# Minibinder design against SMI1

The target is the cell wall assembly regulator SMI1 from Cytophagales.

Target sequence: MSLADSLARIETWLAAHAPRILRESLNPGAEPAMLDALETAVGRPLPADYRALYQRFDGLNENADNFGSFFYGISFLPSAQVTANYQYRASDAGVVSLTKALLAIKRDNALNPHWLRMGFDGSHVWLCLDLDPAPDGQYGQIILLDEENETAFVVADSVAGLLSEFALDLEENLYVLNPDALEDGDQYLSPVQAIDVVNWCLAERWQAVKDL

Starting binder: MTEKEIGYAVGKISQLYARINGKLPVEERIKILEEIIDFYEELFENLPEEAKSMYRRHVKILKKKLKRLKK

The predicted pose of the binder on its target:
């Protein structure tokens, strides 16, 4: 499924089931110049599907009246925050090895600045665009980093793959509006346990990660 | 702040989130949320603005929830 098709399906679903996320929480698309500046700073090409996603939606607005969520019920970070994180990580000399990782992922430094932090649970789980995969991995693969469990795994082979699965999961009713967030006045998506990447130890979809 | 100190703070936050799971009395939820926010604010005292920006939205969400529960 193309990224454009996936975005259209996600937008249709949001308009029907969580319209405040679409209308209030998601930023308008980033200007191409902002993505060009990020690419220049990183020194590695941004995949076309990454650019296409951010040109449609520039993450979630921290100042919105509705605090929403996106893929896997986590924050979708604006380009300015992706860039700020890259700059912070690029200036940091630290090295933290992972205890568990797929062979597709370079496990020797979880602080790798070329893991562009594009999704965040607010605490210790990141979704990253991997611009420095291991030889068995794919440039532009989407990885989950769990800092508490020192674990990383591949969530999707590309941004297009990530958004295709998000569209399908929405349509298959694998997301609900979080009841506690509704009490706060927020439309906020939460995945069902079976697919919950943040709580991957309990998720049927991610059971193979336990064998790493 | 060092990677080890960040790791400790993240671990404490995760333990506090685990305690909120399930149905708790509102007073206990308030206490846990206050403790989580306190750990984030301590973390902020030691981070540059670039690193803080990723957490600001999340802290706003927690503060909104805390304000509702205290009403």
């Amino acid at each position: 499924m193309s990224l454009a098709d996936s975005l259209a399906r996600i937008e249709t679903w949001l308009a029907a089931h969580a319209p405040r996320i679409l209308r209030e929480s998601l930023n308008p698309g980033a200007e191409p110049a902002m993505l060009d500046a990020l690419e220049t700073a990183v020194g590695r090409p941004l995949p076309a599907d990454y650019r296409a996603l951010y040109q449609r939606f520039d993450g979630l607005n921290e100042n919105a009246d509705n605090f929403g969520s996106f893929f896997y019920g986590i924050s979708f970070l604006p380009s300015a925050q992706v860039t700020a994180n890259y700059q912070y990580r690029a200036s940091d000399a630290g090295v933290v090895s992972l205890t568990k990782a797929l062979l597709a992922i370079k496990r020797d430094n979880a602080l790798n600045p070329h893991w562009l932090r594009m999704g965040f649970d607010g605490s210790h789980v990141w979704l990253c665009l991997d611009l420095d995969p291991a030889p068995d991995g794919q440039y532009g693969q989407i990885i989950l980093l769990d800092e508490e469990n020192e674990t990383a795994f591949v969530v999707a082979d590309s941004v297009a793959g990530l958004l295709s699965e998000f569209a399908l999961d929405l349509e298959e009713n694998l997301y609900v509006l979080n009841p506690d967030a509704l009490e706060d006045g927020d439309q906020y998506l939460s995945p069902v346990q079976a697919i919950d990447v943040v709580n991957w130890c309990l998720a049927e979809r991610w059971q193979a990660v336990k064998d790493l | 702040m060092t990677e080890k100190e960040i790791g400790y703070a993240v671990g404490k936050i995760s333990q506090l989130y685990a305690r909120i799971n399930g149905k708790l009395p509102v007073e206990e939820r308030i206490k846990i949320l206050e403790e989580i926010i306190d750990f984030y604010e301590e973390l902020f005292e030691n981070l540059p603005e670039e690193a803080k920006s990723m957490y600001r939205r999340h802290v706003k969400i927690l503060k909104k929830k805390l304000k509702r529960l205290k009403k």

All structures and binding effects described here are computed and would need confirming by experiment.

## 1. Ile13→Val/Ile61→Gly

Ile13→Val/Ile61→Gly ranks far worse than the starting design, the first incumbent, and has no reliable bound model. Binder Ile13 only grazes target Ser123, whereas Ile61 rests against target Phe67. Glycine removes that hydrophobic side chain and may loosen the third helix, making it the likelier cause.

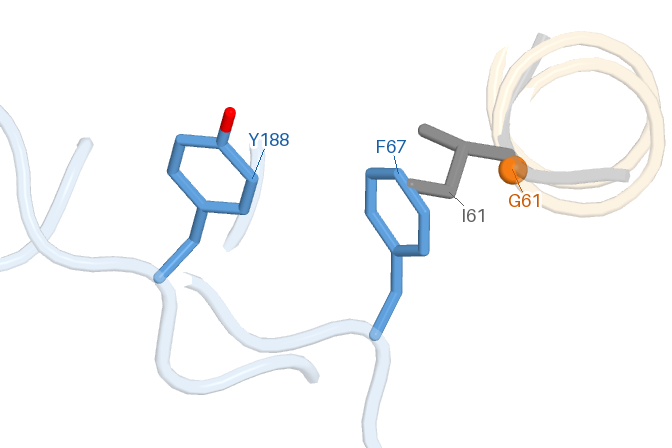
Ile61→Gly beside target Phe67 and Tyr188, with the old side chain gray, the new one orange and target residues blue. Each close-up shows one of several predicted models, with close polar atoms joined by dashes; the text counts only contacts that most of the models share.

## 2. Tyr40→Gln/Lys64→Asn

Tyr40→Gln/Lys64→Asn is predicted to diminish binding sharply, leaving placement uncertain. In the incumbent, Tyr40 hydrogen-bonds to the backbone of target Gly122. Binder Lys64 lies against target Phe67, forms a salt bridge with Asp186 and hydrogen-bonds to the Asp65 backbone. Both replacements are shorter, and asparagine lacks lysine's charge.

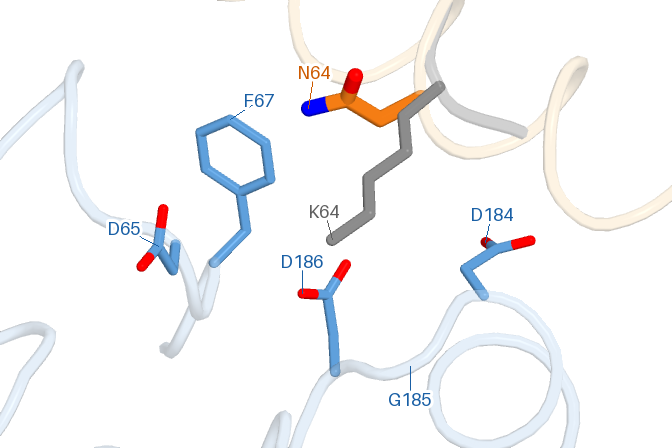
Lys64→Asn, overlaid on the earlier pose, near target Asp65, Phe67 and Asp186.

## 3. Leu47→Ile/Pro48→Thr

Leu47→Ile/Pro48→Thr comes out level in the prediction and is not kept. Both binder loop positions draw back from target Tyr88: Ile47 loses leucine's faint contact, and Thr48 only brushes the ring that proline covers. This packing appears to have some slack.

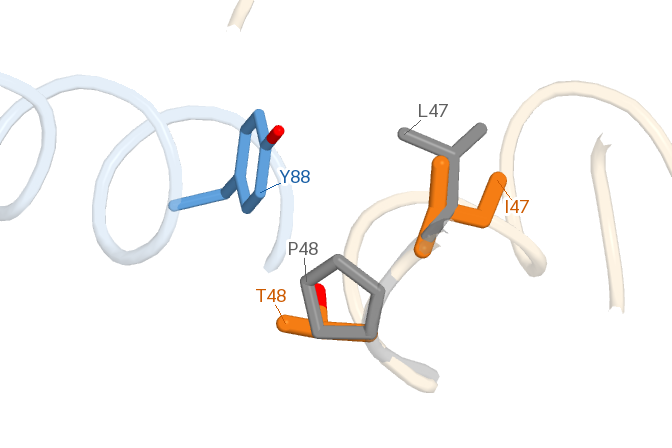
Leu47→Ile/Pro48→Thr beside target Tyr88.

## 4. Ile13→Leu/Lys65→Val

Ile13→Leu/Lys65→Val is far inferior by the score, with no dependable docking geometry. The first mutation is conservative and alters only a marginal contact with target Ser123. The second removes the charge that pairs with target Asp180 and Asp184, and puts a poor helix former in its place, so it probably matters more.

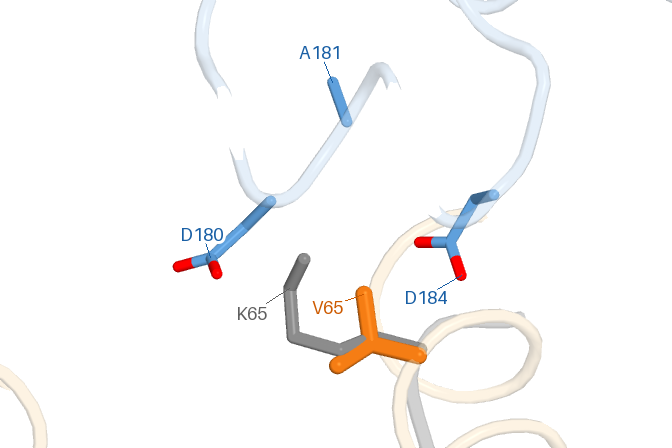
Lys65→Val near target Asp180, Ala181 and Asp184.

## 5. Glu3→Ile/Lys64→Ile

Glu3→Ile/Lys64→Ile falls far behind in the prediction, and its position on the target is unresolved. Binder Glu3 touches target Val96 in the incumbent. At binder position 64, isoleucine could suit target Phe67 but cannot pair with Asp186 or the Asp65 backbone, suggesting that hydrophobicity alone is insufficient.

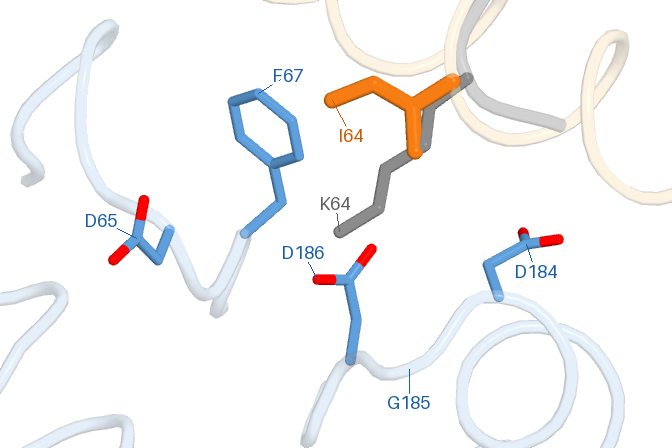
Lys64→Ile, overlaid on the earlier pose, near target Asp65, Phe67 and Asp186.

## 6. Gly11→His/Ile20→Leu

Gly11→His/Ile20→Leu ranks better and becomes the incumbent. Where glycine offers no side chain, His11 lies against target Glu148 and hydrogen-bonds to it. Nearby, binder Ile13 and Ser14 settle against target Ser123 and His124, respectively. Binder position 20 makes no lasting contact with either side chain, so histidine is the likelier contributor, though it is not tested alone.

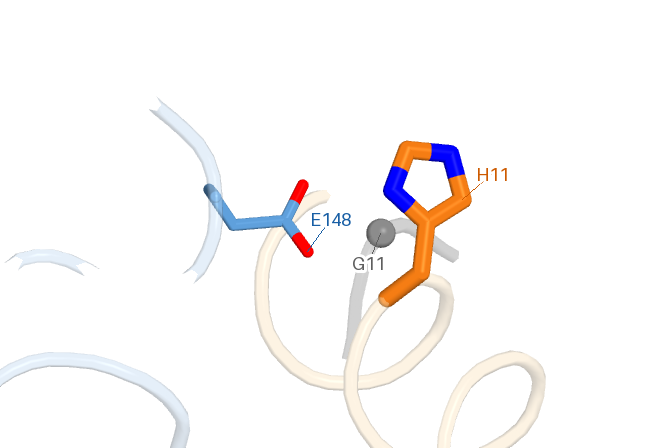
Gly11→His beside target Glu148.

## 7. Glu3→Arg/Met54→Pro

Glu3→Arg/Met54→Pro is predicted to boost binding, and both mutations join the incumbent. Arg3 turns a like-charge encounter with target Asp92 into a salt bridge. Pro54 keeps methionine's contacts with target Phe120 and Trp126 while trading Asn85 for Leu77. Proline often disrupts helices, but near the start of the third helix its compact ring may fit this hydrophobic patch well. The gain belongs to the pair.

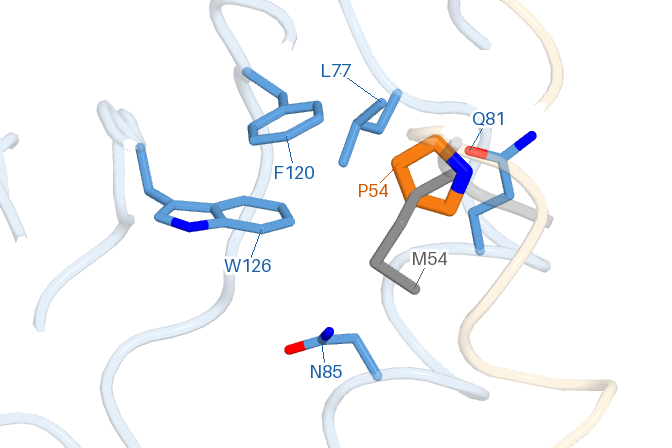
Met54→Pro among target Leu77, Asn85, Phe120 and Trp126.

## 8. Arg57→Ile/Ile61→Met

Arg57→Ile/Ile61→Met ranks about the same, so the incumbent stays. Ile57 gives up arginine's hydrogen bonds to target Ser75 and the Gly68 backbone, but still touches Glu62 and adds Phe67. Binder Met61 retains target Phe67 and reaches Tyr188. The added packing may offset the lost polar contacts.

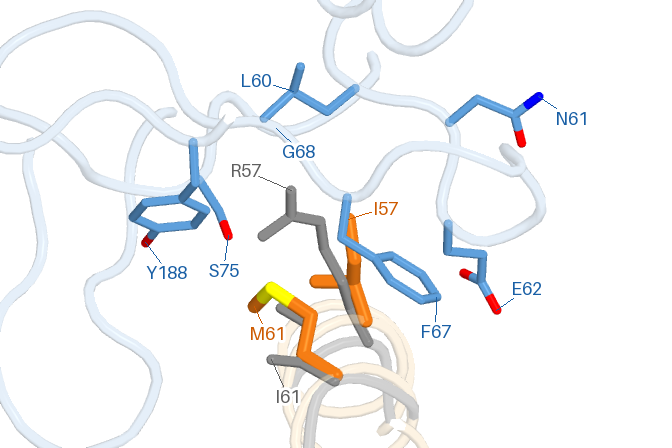
Arg57→Ile/Ile61→Met near target Glu62, Phe67, Gly68, Ser75 and Tyr188.

## 9. Ser14→Ala/Arg57→Ile

Ser14→Ala/Arg57→Ile leaves predicted binding essentially unchanged and is set aside. Ala14 sits against target His124 and Glu148 just as serine does, so the hydroxyl looks dispensable. Binder Ile57 again exchanges hydrogen bonds for contact with target Phe67, supporting the view that this position accepts either chemistry.

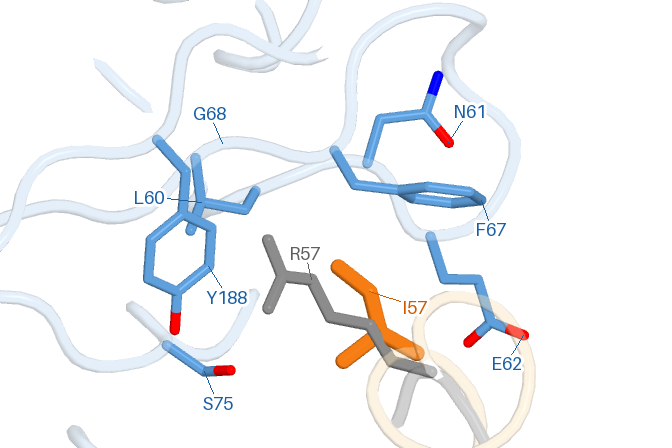
Arg57→Ile near target Glu62, Phe67, Gly68 and Ser75.

## 10. Leu47→Phe/Pro54→Arg

Leu47→Phe/Pro54→Arg ranks much worse and yields no trustworthy complex. Arginine puts a long, charged side chain where proline meets target Leu77, Phe120 and Trp126, a plausible mismatch. Phenylalanine also adds bulk where binder Leu47 now rests on target Tyr88, so either could contribute.

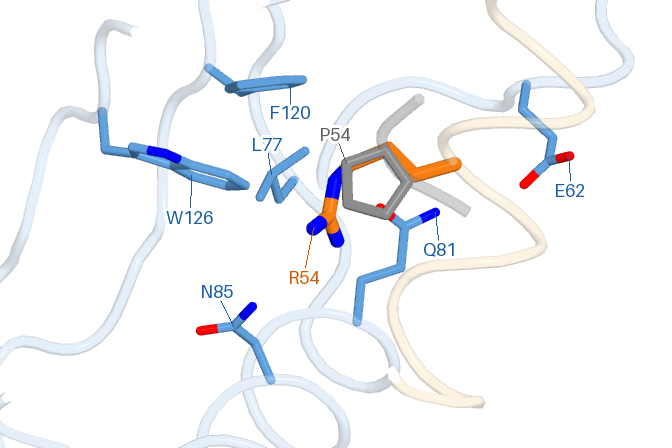
Pro54→Arg, overlaid on the earlier pose, among target Leu77, Phe120 and Trp126.

## 11. Pro48→Ser/Pro54→Leu

Pro48→Ser/Pro54→Leu comes out far behind in the prediction. Leu54 touches target Asn85 and Trp126 but misses Leu77 and Phe120. Binder Ser48 leaves target Tyr88, as do binder Leu47 and Ala51. Since Thr48 is tolerated in mutant 3, the fit at position 54 may matter more, although losing both prolines could also loosen this corner of the binder.

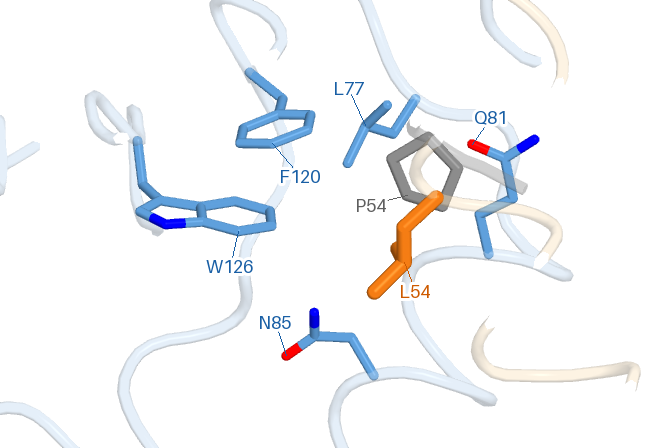
Pro54→Leu among target Leu77, Asn85, Phe120 and Trp126.

## 12. Lys52→Ala/His58→Phe

Lys52→Ala/His58→Phe is on a par with the incumbent by the score and is not adopted. Binder position 52 has no persistent target contact before or after. Phe58 loses histidine's hydrogen bond to target Ser75, keeps Phe120 and Gly122, and adds Asp121. A ring that fills the space seems sufficient.

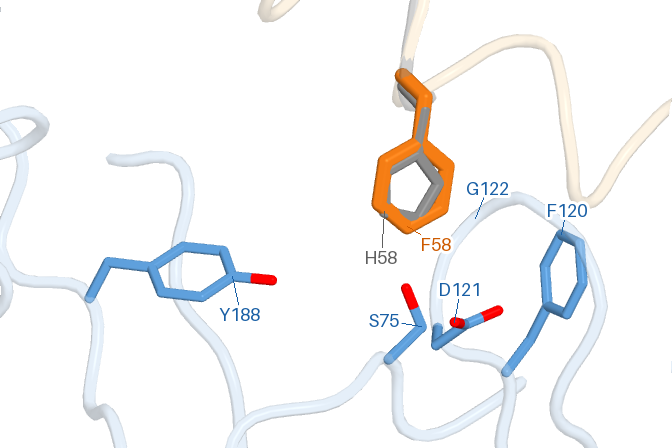
His58→Phe near target Ser75, Phe120, Asp121 and Gly122.

## 13. Ile61→Met/Arg68→Asn

Ile61→Met/Arg68→Asn is predicted to diminish binding greatly. Met61 touches target Phe67 and Tyr188, as in the neutral mutant 8, which points toward the other mutation. Binder Arg68 forms salt bridges with target Asp180 and Asp184 and hydrogen-bonds to the Glu183 backbone. The shorter, uncharged asparagine reaches only Asp184, probably too little for this acidic patch.

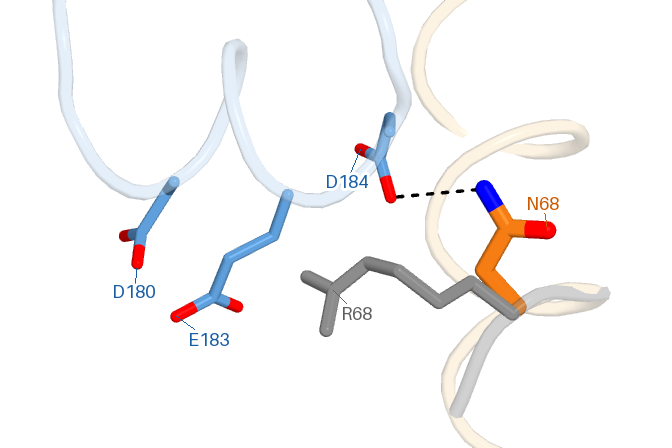
Arg68→Asn near target Asp180, Glu183 and Asp184.

## 14. Lys60→Leu/Lys64→Pro

Lys60→Leu/Lys64→Pro is markedly inferior by the score, with no credible bound arrangement. Leucine cannot reproduce Lys60's salt bridge to target Glu62 or its hydrogen bond to Asn63. Proline removes the charge that binder Lys64 offers target Asp186 and, this deep in the helix, probably distorts the backbone.

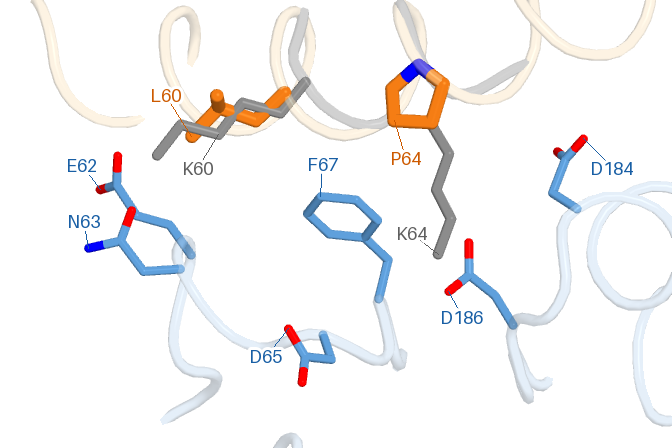
Lys60→Leu/Lys64→Pro, overlaid on the earlier pose, near target Glu62, Asn63, Phe67 and Asp186.

## 15. Arg3→Asn/Ile61→Glu

Arg3→Asn/Ile61→Glu ranks far worse. Asn3 replaces the salt bridge to target Asp92 with a hydrogen bond and also touches Leu111. Binder Glu61 still meets target Phe67 but brings negative charge close to Asp184 and Asp186. Both mutations plausibly reduce attraction to the acidic surface.

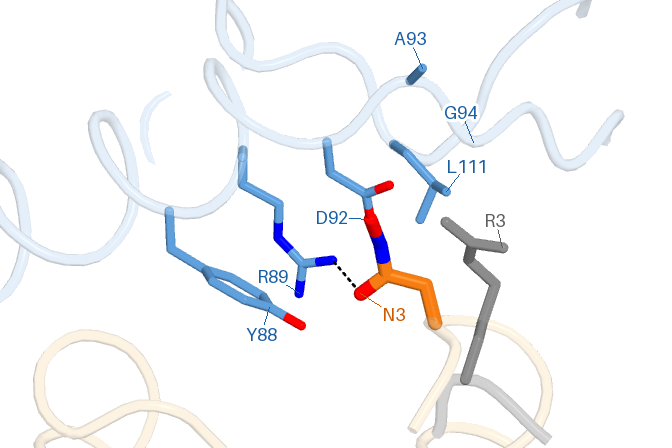
Arg3→Asn near target Asp92 and Leu111.

## 16. Tyr40→Ile/Ala51→Met

Tyr40→Ile/Ala51→Met comes out behind in the prediction, though less steeply than the other setbacks. Ile40 loses the hydrogen bond to target Gly122. Binder Met51 keeps target Tyr88 and adds Asn85, but binder Pro54 loses target Leu77 and binder His58 loses target Phe120. The larger side chain may displace the helix, or the missing tyrosine may be responsible.

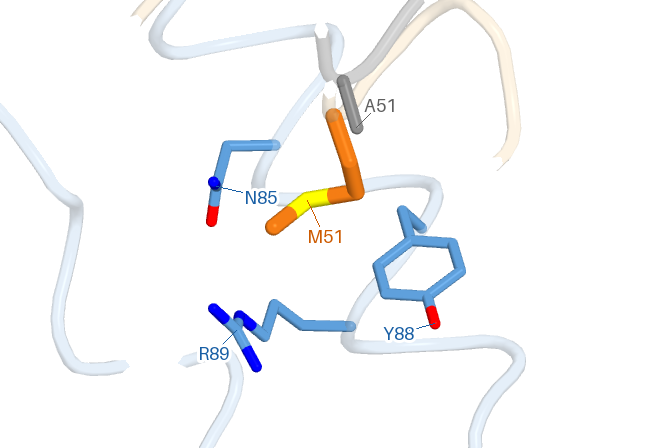
Ala51→Met near target Asn85, Tyr88 and Arg89.

## The final design and what the target favors

The best design is mutant 7, carrying Glu3→Arg/Gly11→His/Ile20→Leu/Met54→Pro. It ranks far better than the start, and its interface is predicted with confidence.

Final binder: MTRKEIGYAVHKISQLYARLNGKLPVEERIKILEEIIDFYEELFENLPEEAKSPYRRHVKILKKKLKRLKK

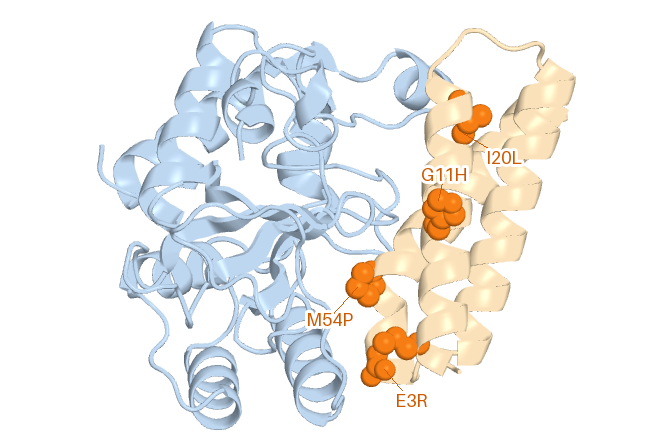
The final complex, with the target pale blue, the binder pale orange and side chains that differ from the start as orange spheres.

Because every mutant changes two positions, preferences for single residues are inferences. The predictions favor long, positive side chains along the binder's third helix: Lys60 facing target Glu62, Lys64 facing target Asp186, and Lys65 and Arg68 facing target Asp180 and Asp184. Every mutant that removes one ranks far worse. On the first helix, they favor binder Arg3 opposite target Asp92 and a hydrogen-bond donor, binder His11, opposite target Glu148.

The hydrophobic contacts call for compact proline at binder position 54, against target Leu77, Phe120 and Trp126, and isoleucine or methionine at binder position 61, against target Phe67. Binder Tyr40 and Ala51 are best retained. There is latitude on the binder for alanine at 14 and 52, isoleucine at 57 and phenylalanine at 58, without predicted gain.

The predictions argue against acidic side chains near the target's aspartates, arginine or leucine at binder position 54, and glycine or proline in the middle of the third helix.